Researcher: The target is a LAGLIDADG homing endonuclease from Mesangiospermae, possibly just one domain of it.

Target sequence: MALVIPEELKAKAEVWYGDEKGQERISFFLREVEMPNGLLPVKDIIECGFVEECGFVWVKQKKKVEHKFEKIGRQVSYGTEISAYVEKHKIRKLTGVKVKELLLWVNLAEIYAADPLAERITFKIPSGLSKTFPARHS

Starting minibinder: NFEKEVKKEFKNDPKMLKLFRKIKKMAKEYGITEEDIMITLILVQFSPFKVEKEKKEFAEKIIKFIKENGGDKEKVDKLVKEYLKNQ

The predicted pose of the binder on its target:
């Protein structure tokens, strides 16, 4: 299902094409909002966009990526089209990203991460519930 | 195997393992799928409820809703939002 970006947001967006530029921009956005690097381990980026006024960001990549955050012991999938609003320590209204819980992939609606080492990450799901995942020690 | 994954996840949480056994018993009685059991456990795990009784009540509410209305994600999410609003 294709990502539908509201025309008003699209008209205000800065857009970049290609993986090298896209990776640079994603890393920049995470740094600007004091989020840990590596929270959006997307690959083969086709395009990304950013609306400075509200923090809206999107990423289109060639293929779905699954990534395991070893420190918290959780596997997360990143779809071919992702969007969110970024703000200090938080990624809100997230789409296109899921976390594996037990044997199910659950949509993520929000990620909060104030720890620069990503040893504590909070995931919020669409129901409004949230859970903080501390670093695993075993 | 679903049960192995649940036991692995909650190996240090005997109260959640006890809840899992109760949910599994209810699910068998009501014809609830293993997927719906997993959804219920995930929602309890993500919930703000810290007391065993509150977790049990929340889980039972979800299971009864799924029995009566099906396990559609949007409907279950709406139930959870309304449940939290009334707490």
């Amino acid at each position: 299902m294709a990502l539908v970006i509201p025309e008003e947001l699209k008209a205000k967006a800065e857009v970049w094409y290609g993986d090298e530029k896209g990776q640079e921009r994603i890393s920049f956005f995470l740094r600007e909002v004091e989020m840990p690097n590596g929270l959006l381990p997307v690959k083969d980026i086709i395009e990304c966009g950013f609306v400075e006024e509200c923090g809206f960001v999107w990423v289109k990549q060639k293929k779905k990526v699954e990534h395991k955050f070893e420190k918290i012991g959780r596997q997360v999938s990143y779809g071919t089209e992702i969007s969110a609003y970024v703000e200090k320590h938080k990624i809100r209204k997230l789409t296109g990203v899921k976390v594996k819980e037990l044997l199910l992939w659950v949509n993520l609606a929000e990620i909060y991460a104030a720890d620069p080492l990503a040893e504590r990450i909070t995931f919020k799901i669409p129901s409004g519930l949230s859970k903080t995942f501390p670093a695993r020690h075993s | 195997n679903f049960e192995k994954e649940v036991k692995k996840e909650f190996k240090n949480d005997p109260k959640m393992l006890k809840l899992f056994r109760k949910i599994k018993k209810m699910a068998k009685e009501y014809g609830i799928t293993e997927e719906d059991i997993m959804i219920t456990l995930i929602l309890v795990q993500f919930s703000p409820f810290k007391v065993e009784k509150e977790k049990k009540e929340f889980a039972e509410k979800i299971i009864k809703f799924i029995k009566e209305n099906g396990g559609d994600k949007e409907k279950v999410d709406k139930l959870v939002k309304e449940y939290l609003k009334n707490q």

Modeller: Every structure and binding effect here comes from computational prediction, not from measurement.

Researcher: Take F46R/K81Y. Binder Phe46, in helix 3, lies against target Glu101, Phe123, Ile125, Leu129, Ser130, Lys131 and Phe133, with a backbone hydrogen bond to Ser130. Lys81, in helix 5, touches target Ser127. Can this variant out-bind the starting design?

Modeller: No, it is predicted to fall far short, so the start remains the reference, meaning the best design so far. No reliable bound arrangement emerges. Arginine puts a charge into a largely nonpolar site, a plausible cause, though Tyr81 may contribute.

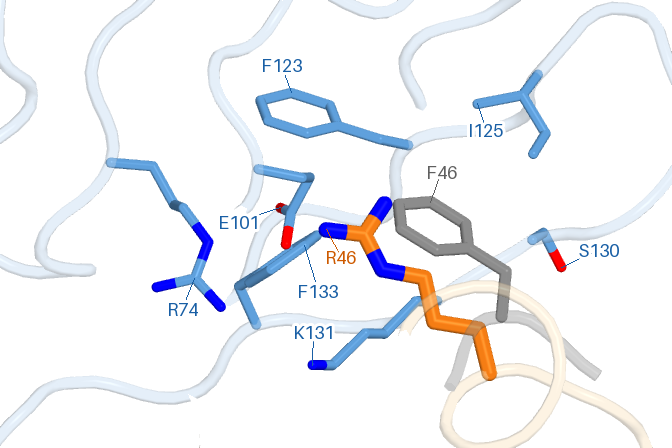
F46R overlaid on the reference pose near target Glu101, Phe123 and Ile125, with the old side chain gray, the new one orange and target residues blue. In every panel, a dashed line is a polar contact in that particular model; some don't hold up in repeat predictions, and the text doesn't count them.

Researcher: Binder Val6, in helix 1, touches target Leu102, and Ile42, in helix 3, touches target Glu101, Leu104 and Val106. Would V6L/I42N hurt binding?

Modeller: Yes, it's predicted to hurt badly, and the binder's placement becomes uncertain. Polar asparagine probably covers the target's leucine and valine poorly, although the larger Leu6 could also interfere.

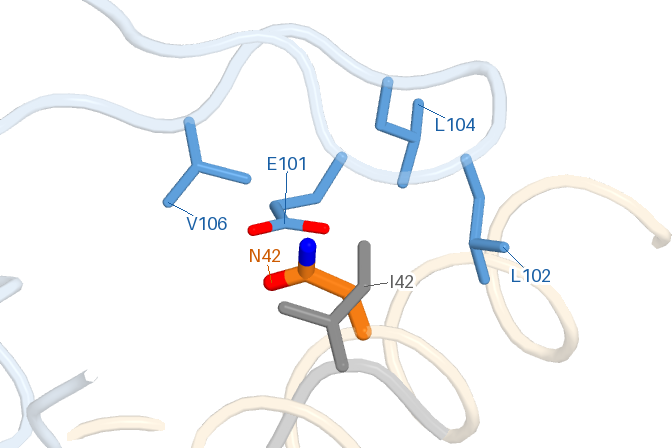
I42N with target Glu101, Leu102, Leu104 and Val106.

Researcher: Binder Glu5, in helix 1, rests on target Leu102 and Leu103, and Asp77, in helix 5, on target Ser127. Which way does E5M/D77N shift affinity?

Modeller: Downward; predicted affinity drops sharply. Both new residues keep those partners, but binder Val6 loses target Leu102, and binder Glu9 loses its salt bridge to target Arg74. That suggests helix 1 sits less well.

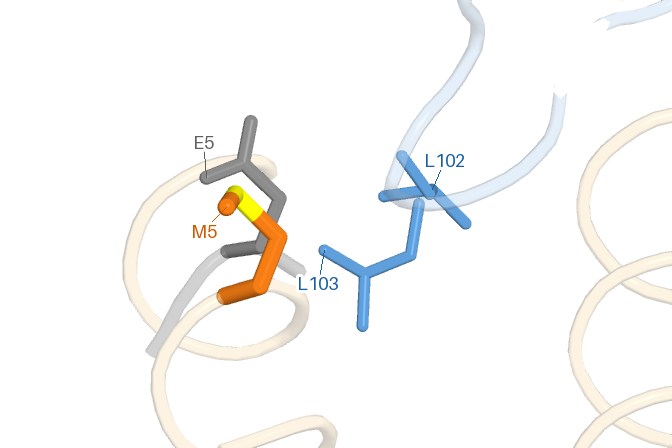
E5M beside target Leu102 and Leu103.

Researcher: Binder Gln45, in helix 3, meets target Lys131, and Phe58, in helix 4, meets target Leu129. Is Q45T/F58L a stronger or weaker candidate?

Modeller: Much weaker, the prediction suggests. Both smaller side chains only graze their partners, and the binder shifts, losing helix 1 contacts that include the bridge to target Arg74. They may simply be too short to support the original fit.

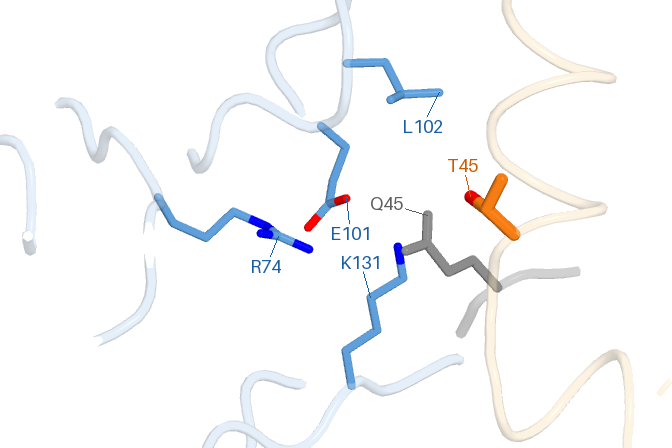
Q45T with target Arg74, Glu101, Leu102 and Lys131.

Researcher: Binder Leu43, in helix 3, contacts target Leu129, while Gln45 contacts target Lys131. What happens with L43Y/Q45H?

Modeller: Predicted binding goes down a long way. His45 still meets target Lys131, and Tyr43 reaches target Ile125 as well as Leu129. The contacts don't explain the loss, but they show that touching more of the target need not help.

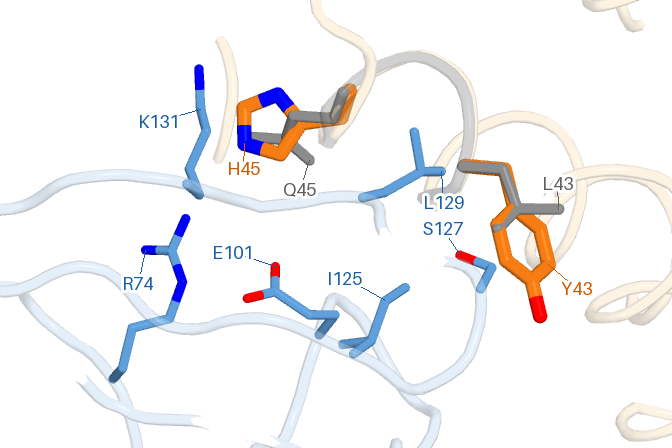
L43Y/Q45H with target Ile125, Leu129 and Lys131.

Researcher: Binder Glu9, in helix 1, pairs with target Arg74, touches Leu102 and lies near the like-charged Glu101. Binder Asp77 touches target Ser127. Can E9A/D77E beat the reference?

Modeller: No, it is predicted to trail far behind. Ala9 cannot form the salt bridge and hardly reaches target Leu102. Glu77 gains target Pro126 and a hydrogen bond to the Ser127 backbone, but binder Val80 loses target Ser127 and Leu129. Those losses probably outweigh the new bond.

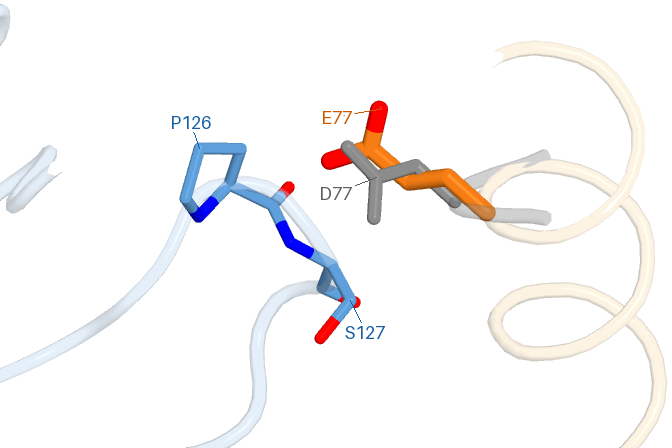
D77E beside target Pro126 and Ser127.

Researcher: Would V6M/I42V hurt? Binder Val6 sits on target Leu102, and Ile42 on target Glu101, Leu104 and Val106.

Modeller: Yes, it's predicted to weaken binding. Met6 touches target Leu103 instead, and Val42 trades target Val106 for Leu102. Binder Phe10 and Gln45 gain contacts, but Glu9 loses target Arg74 and Glu35 loses target Leu104. Although both replacements stay hydrophobic, their shapes seem to rearrange the fit unfavorably.

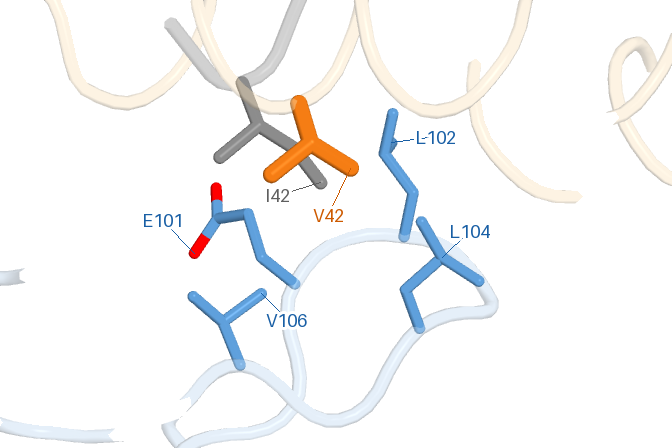
I42V with target Glu101, Leu102, Leu104 and Val106.

Researcher: Binder Ile42 covers that same target patch, and Asp77 meets target Ser127. Predict the direction for I42K/D77Q.

Modeller: Steeply downward in predicted affinity, with no dependable docking. Lysine might seem a partner for target Glu101, but its charge would also lie against Leu104 and Val106, which is likely costly. Gln77's share is unknown.

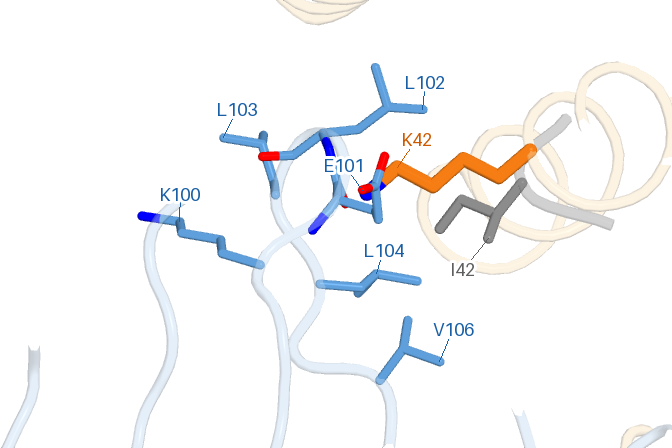
I42K overlaid on the reference pose near target Glu101, Leu104 and Val106.

Researcher: Binder Gln45 touches target Lys131, and Leu84, in helix 5, touches target Leu129. Does Q45V/L84A make a stronger or weaker candidate?

Modeller: Far weaker, it seems, as the prediction finds no convincing complex. Alanine probably leaves a gap beside target Leu129, while valine offers nothing polar to Lys131. Either could matter.

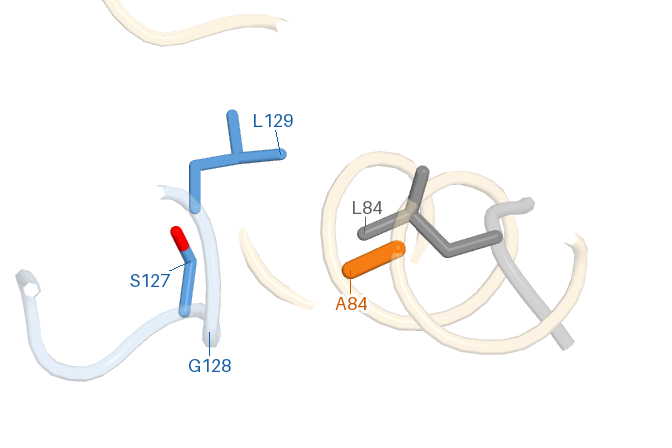
L84A near target Ser127, Gly128 and Leu129.

Researcher: Binder Glu5 lies on target Leu102 and Leu103, and Leu43 on target Leu129. What happens with E5V/L43V?

Modeller: Binding is predicted to fall heavily. Both valines keep those partners, and binder Gln45 even gains a hydrogen bond to target Lys131, so the contacts give no explanation. Valine's poor helix-forming tendency is one possibility.

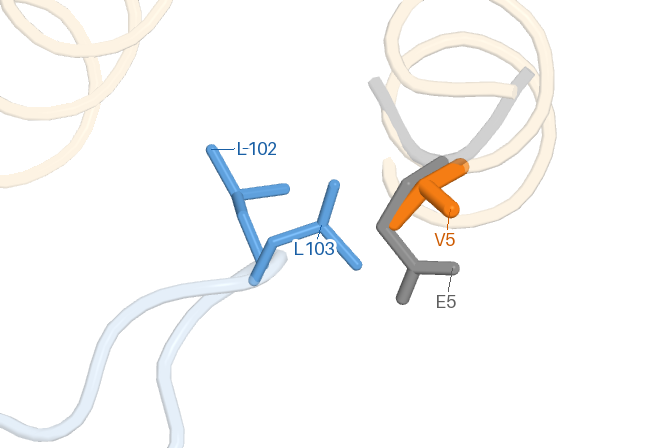
E5V beside target Leu102 and Leu103.

Researcher: Binder Ile39, in helix 3, only brushes target Leu104, while Leu43 presses on target Leu129. Can I39V/L43M out-bind the reference?

Modeller: No, the prediction is roughly a tie, and the reference stays. Val39 remains marginal and Met43 keeps target Leu129. Flexible, unbranched at its base and similar in size, methionine plausibly stands in well for leucine.

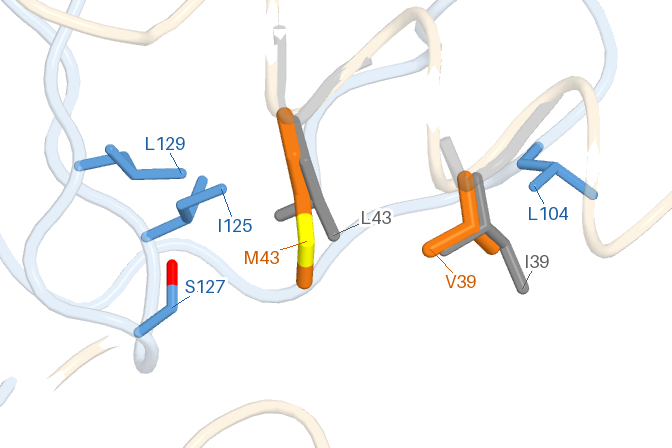
L43M/I39V with target Leu104, Ile125 and Leu129.

Researcher: Binder Glu9 bridges to target Arg74 and touches Leu102, and Glu35, in helix 3, touches target Leu104. Would E9V/E35P hurt?

Modeller: Yes, it's predicted to hurt greatly. Val9 keeps target Leu102 but has no charge for Arg74, and Pro35 scarcely reaches Leu104. As with Ala9, the missing salt bridge is a suspect, though proline may also disturb its helix.

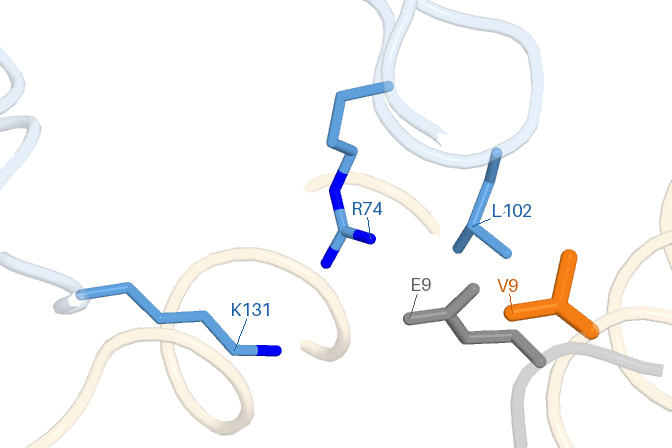
E9V with target Arg74, Leu102 and Lys131.

Researcher: Binder Phe46 occupies the site around target Glu101, Phe123 and Ile125, and Asp77 touches target Ser127. Which way does F46Y/D77N move affinity?

Modeller: Upward; predicted affinity rises, and this becomes the reference. Tyr46 keeps most of the ring's contacts and the backbone bond to target Ser130, and adds a hydrogen bond to Glu101. Asn77 touches target Pro126 and Ser127, while binder Gln45 now hydrogen-bonds to target Arg74 and Lys131. An aromatic ring with a polar tip plausibly suits a greasy site bordered by an acid, but neither replacement appears alone, so the credit stays with the pair.

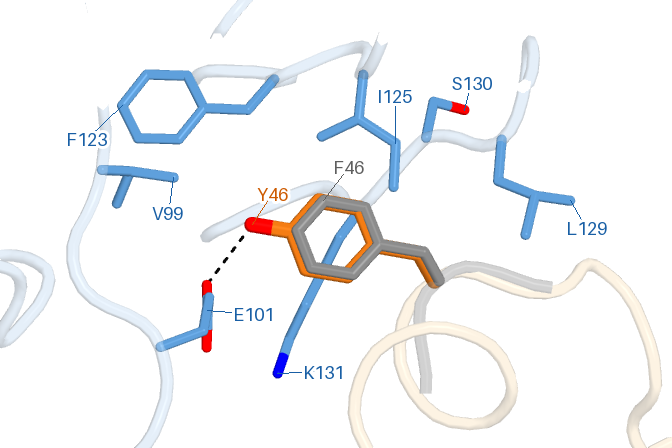
F46Y with target Glu101, Phe123, Ile125, Ser130 and Lys131.

Researcher: On that reference, binder Val6 touches target Leu102, and Leu43 touches target Leu129. Is V6W/L43Y stronger or weaker?

Modeller: Weaker, according to the prediction. Trp6 adds target Leu103 and Tyr43 adds Ile125, but binder Glu9 moves from target Leu102 to Leu103 and loses Arg74. Met6 came with the same broken bridge, so bulk here may displace helix 1. Tyr43 also appeared in an earlier losing variant.

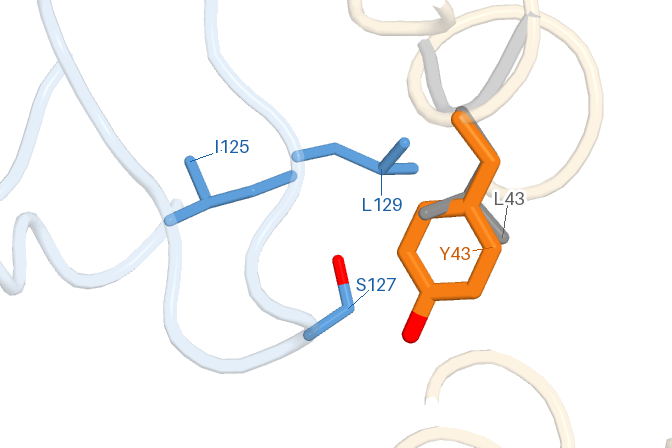
L43Y with target Ile125, Ser127 and Leu129.

Researcher: Binder Gln45 now hydrogen-bonds to target Arg74 and Lys131, while Lys73, in helix 5, has no lasting target contact. What happens with Q45D/K73N?

Modeller: Predicted binding goes up, and both replacements join the reference. Asp45 forms a salt bridge with target Lys131, despite lying near the like-charged Glu101. Binder Ile42 loses target Val106, and Asn73 makes no stable contact. The new charge pair is the likeliest explanation, though an indirect effect of Asn73 remains possible.

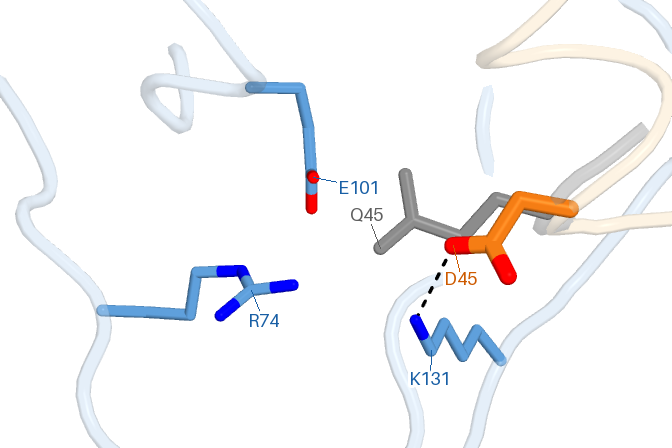
Q45D with target Arg74, Glu101 and Lys131.

Researcher: Binder Glu5 now touches target Leu103, and Tyr46 bonds to target Glu101 and Ser130 while resting on Ile125, Leu129, Lys131 and Phe133. Can E5F/Y46R beat the reference?

Modeller: No, it falls far short in the prediction, with no trustworthy binding position. Both variants carrying Arg46 behave this way, suggesting that a possible pairing with target Glu101 cannot replace the ring. Phe5 may add to the loss.

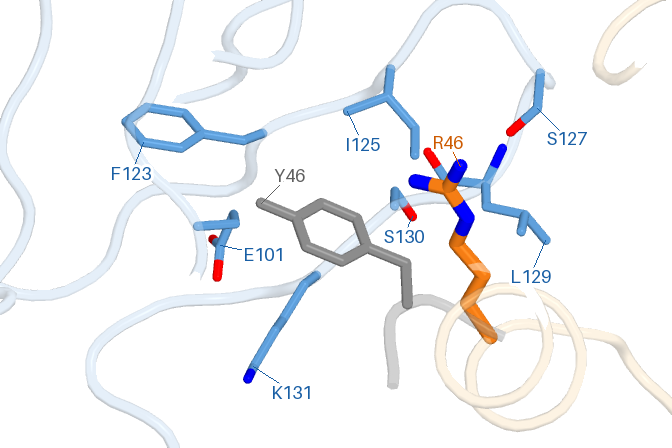
Y46R overlaid on the reference pose near target Glu101, Ile125 and Lys131.

Researcher: Binder Ile42 now contacts target Glu101, Leu102 and Leu104, and Val80, in helix 5, contacts target Ser127 and Leu129. Would I42P/V80E hurt?

Modeller: Yes, severely, by the prediction, and no clear complex forms. Proline likely disrupts helix 3, and glutamate would put a charge against target Leu129. Either could be enough.

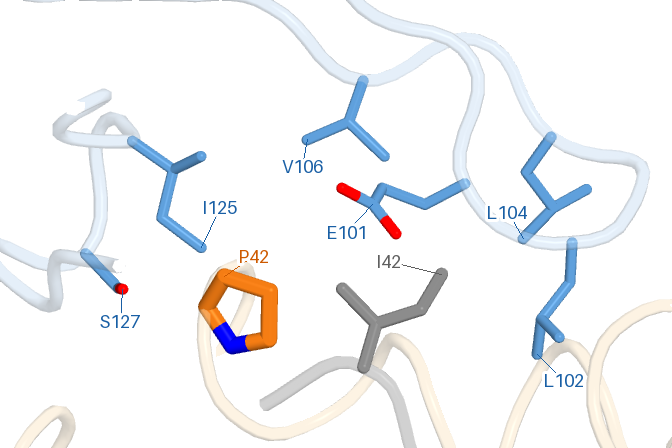
I42P overlaid on the reference pose near target Glu101, Leu102 and Leu104.

Researcher: Binder Ile42 has those same partners, and Phe58 touches target Leu129. Which direction does I42M/F58L take affinity?

Modeller: Downward; the predicted drop is large, and the binder has no well-defined placement. Both replacements are hydrophobic, so shape may matter: methionine lacks isoleucine's branching, and Leu58 hardly reached target Leu129 earlier.

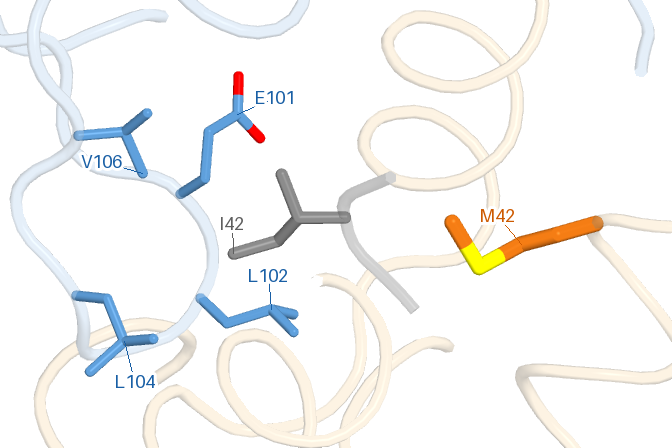
I42M overlaid on the reference pose near target Glu101, Leu102 and Leu104.

Researcher: Which design is best overall?

Modeller: The one carrying Q45D/F46Y/K73N/D77N. It is predicted to bind far better than the start, with a confidently modelled interface.

Final sequence: NFEKEVKKEFKNDPKMLKLFRKIKKMAKEYGITEEDIMITLILVDYSPFKVEKEKKEFAEKIIKFIKENGGDNEKVNKLVKEYLKNQ

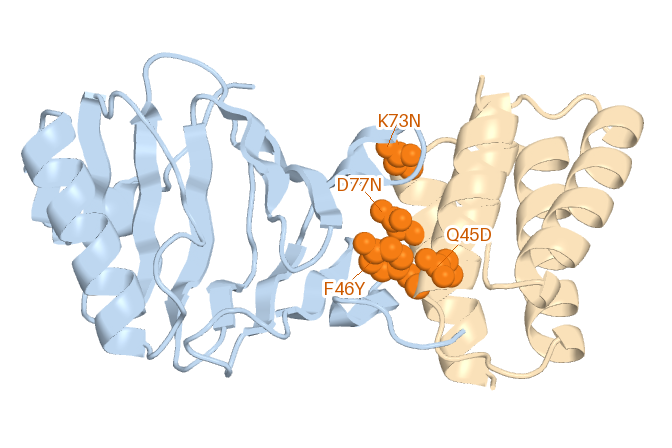
The final complex, with the target pale blue, the binder pale orange and side chains that differ from the start shown as orange spheres.

Researcher: What does this target want from a binder?

Modeller: The predictions favor a central helix 3 with an aromatic residue at position 46. In the best design, tyrosine lies against the target's strands and hydrogen-bonds to Glu101 and the Ser130 backbone. Acidic binder residues answer the target's nearby positive charges: Asp45 pairs with Lys131, and Glu9 with both Arg74 and Lys131.

On either side, they favor closely fitted nonpolar side chains. Binder Val6, Met38, Leu41 and Ile42 cover the target's stretch from Leu102 to Leu104, edged by binder Glu5 and Glu35. Binder Leu43, Phe58, Val80 and Leu84 surround target Leu129, with methionine apparently tolerated at 43. Binder Asn77 and Lys81 meet the target loop at Ser127.

The predictions disfavor variants with arginine at binder position 46, any of the tested substitutes for Ile42, extra bulk at 6, nonpolar residues at 5 or 9, tyrosine or valine at 43, smaller side chains at 58 or 84, or a charge at 80. Since the replacements all come in pairs, these preferences for individual positions remain inferences.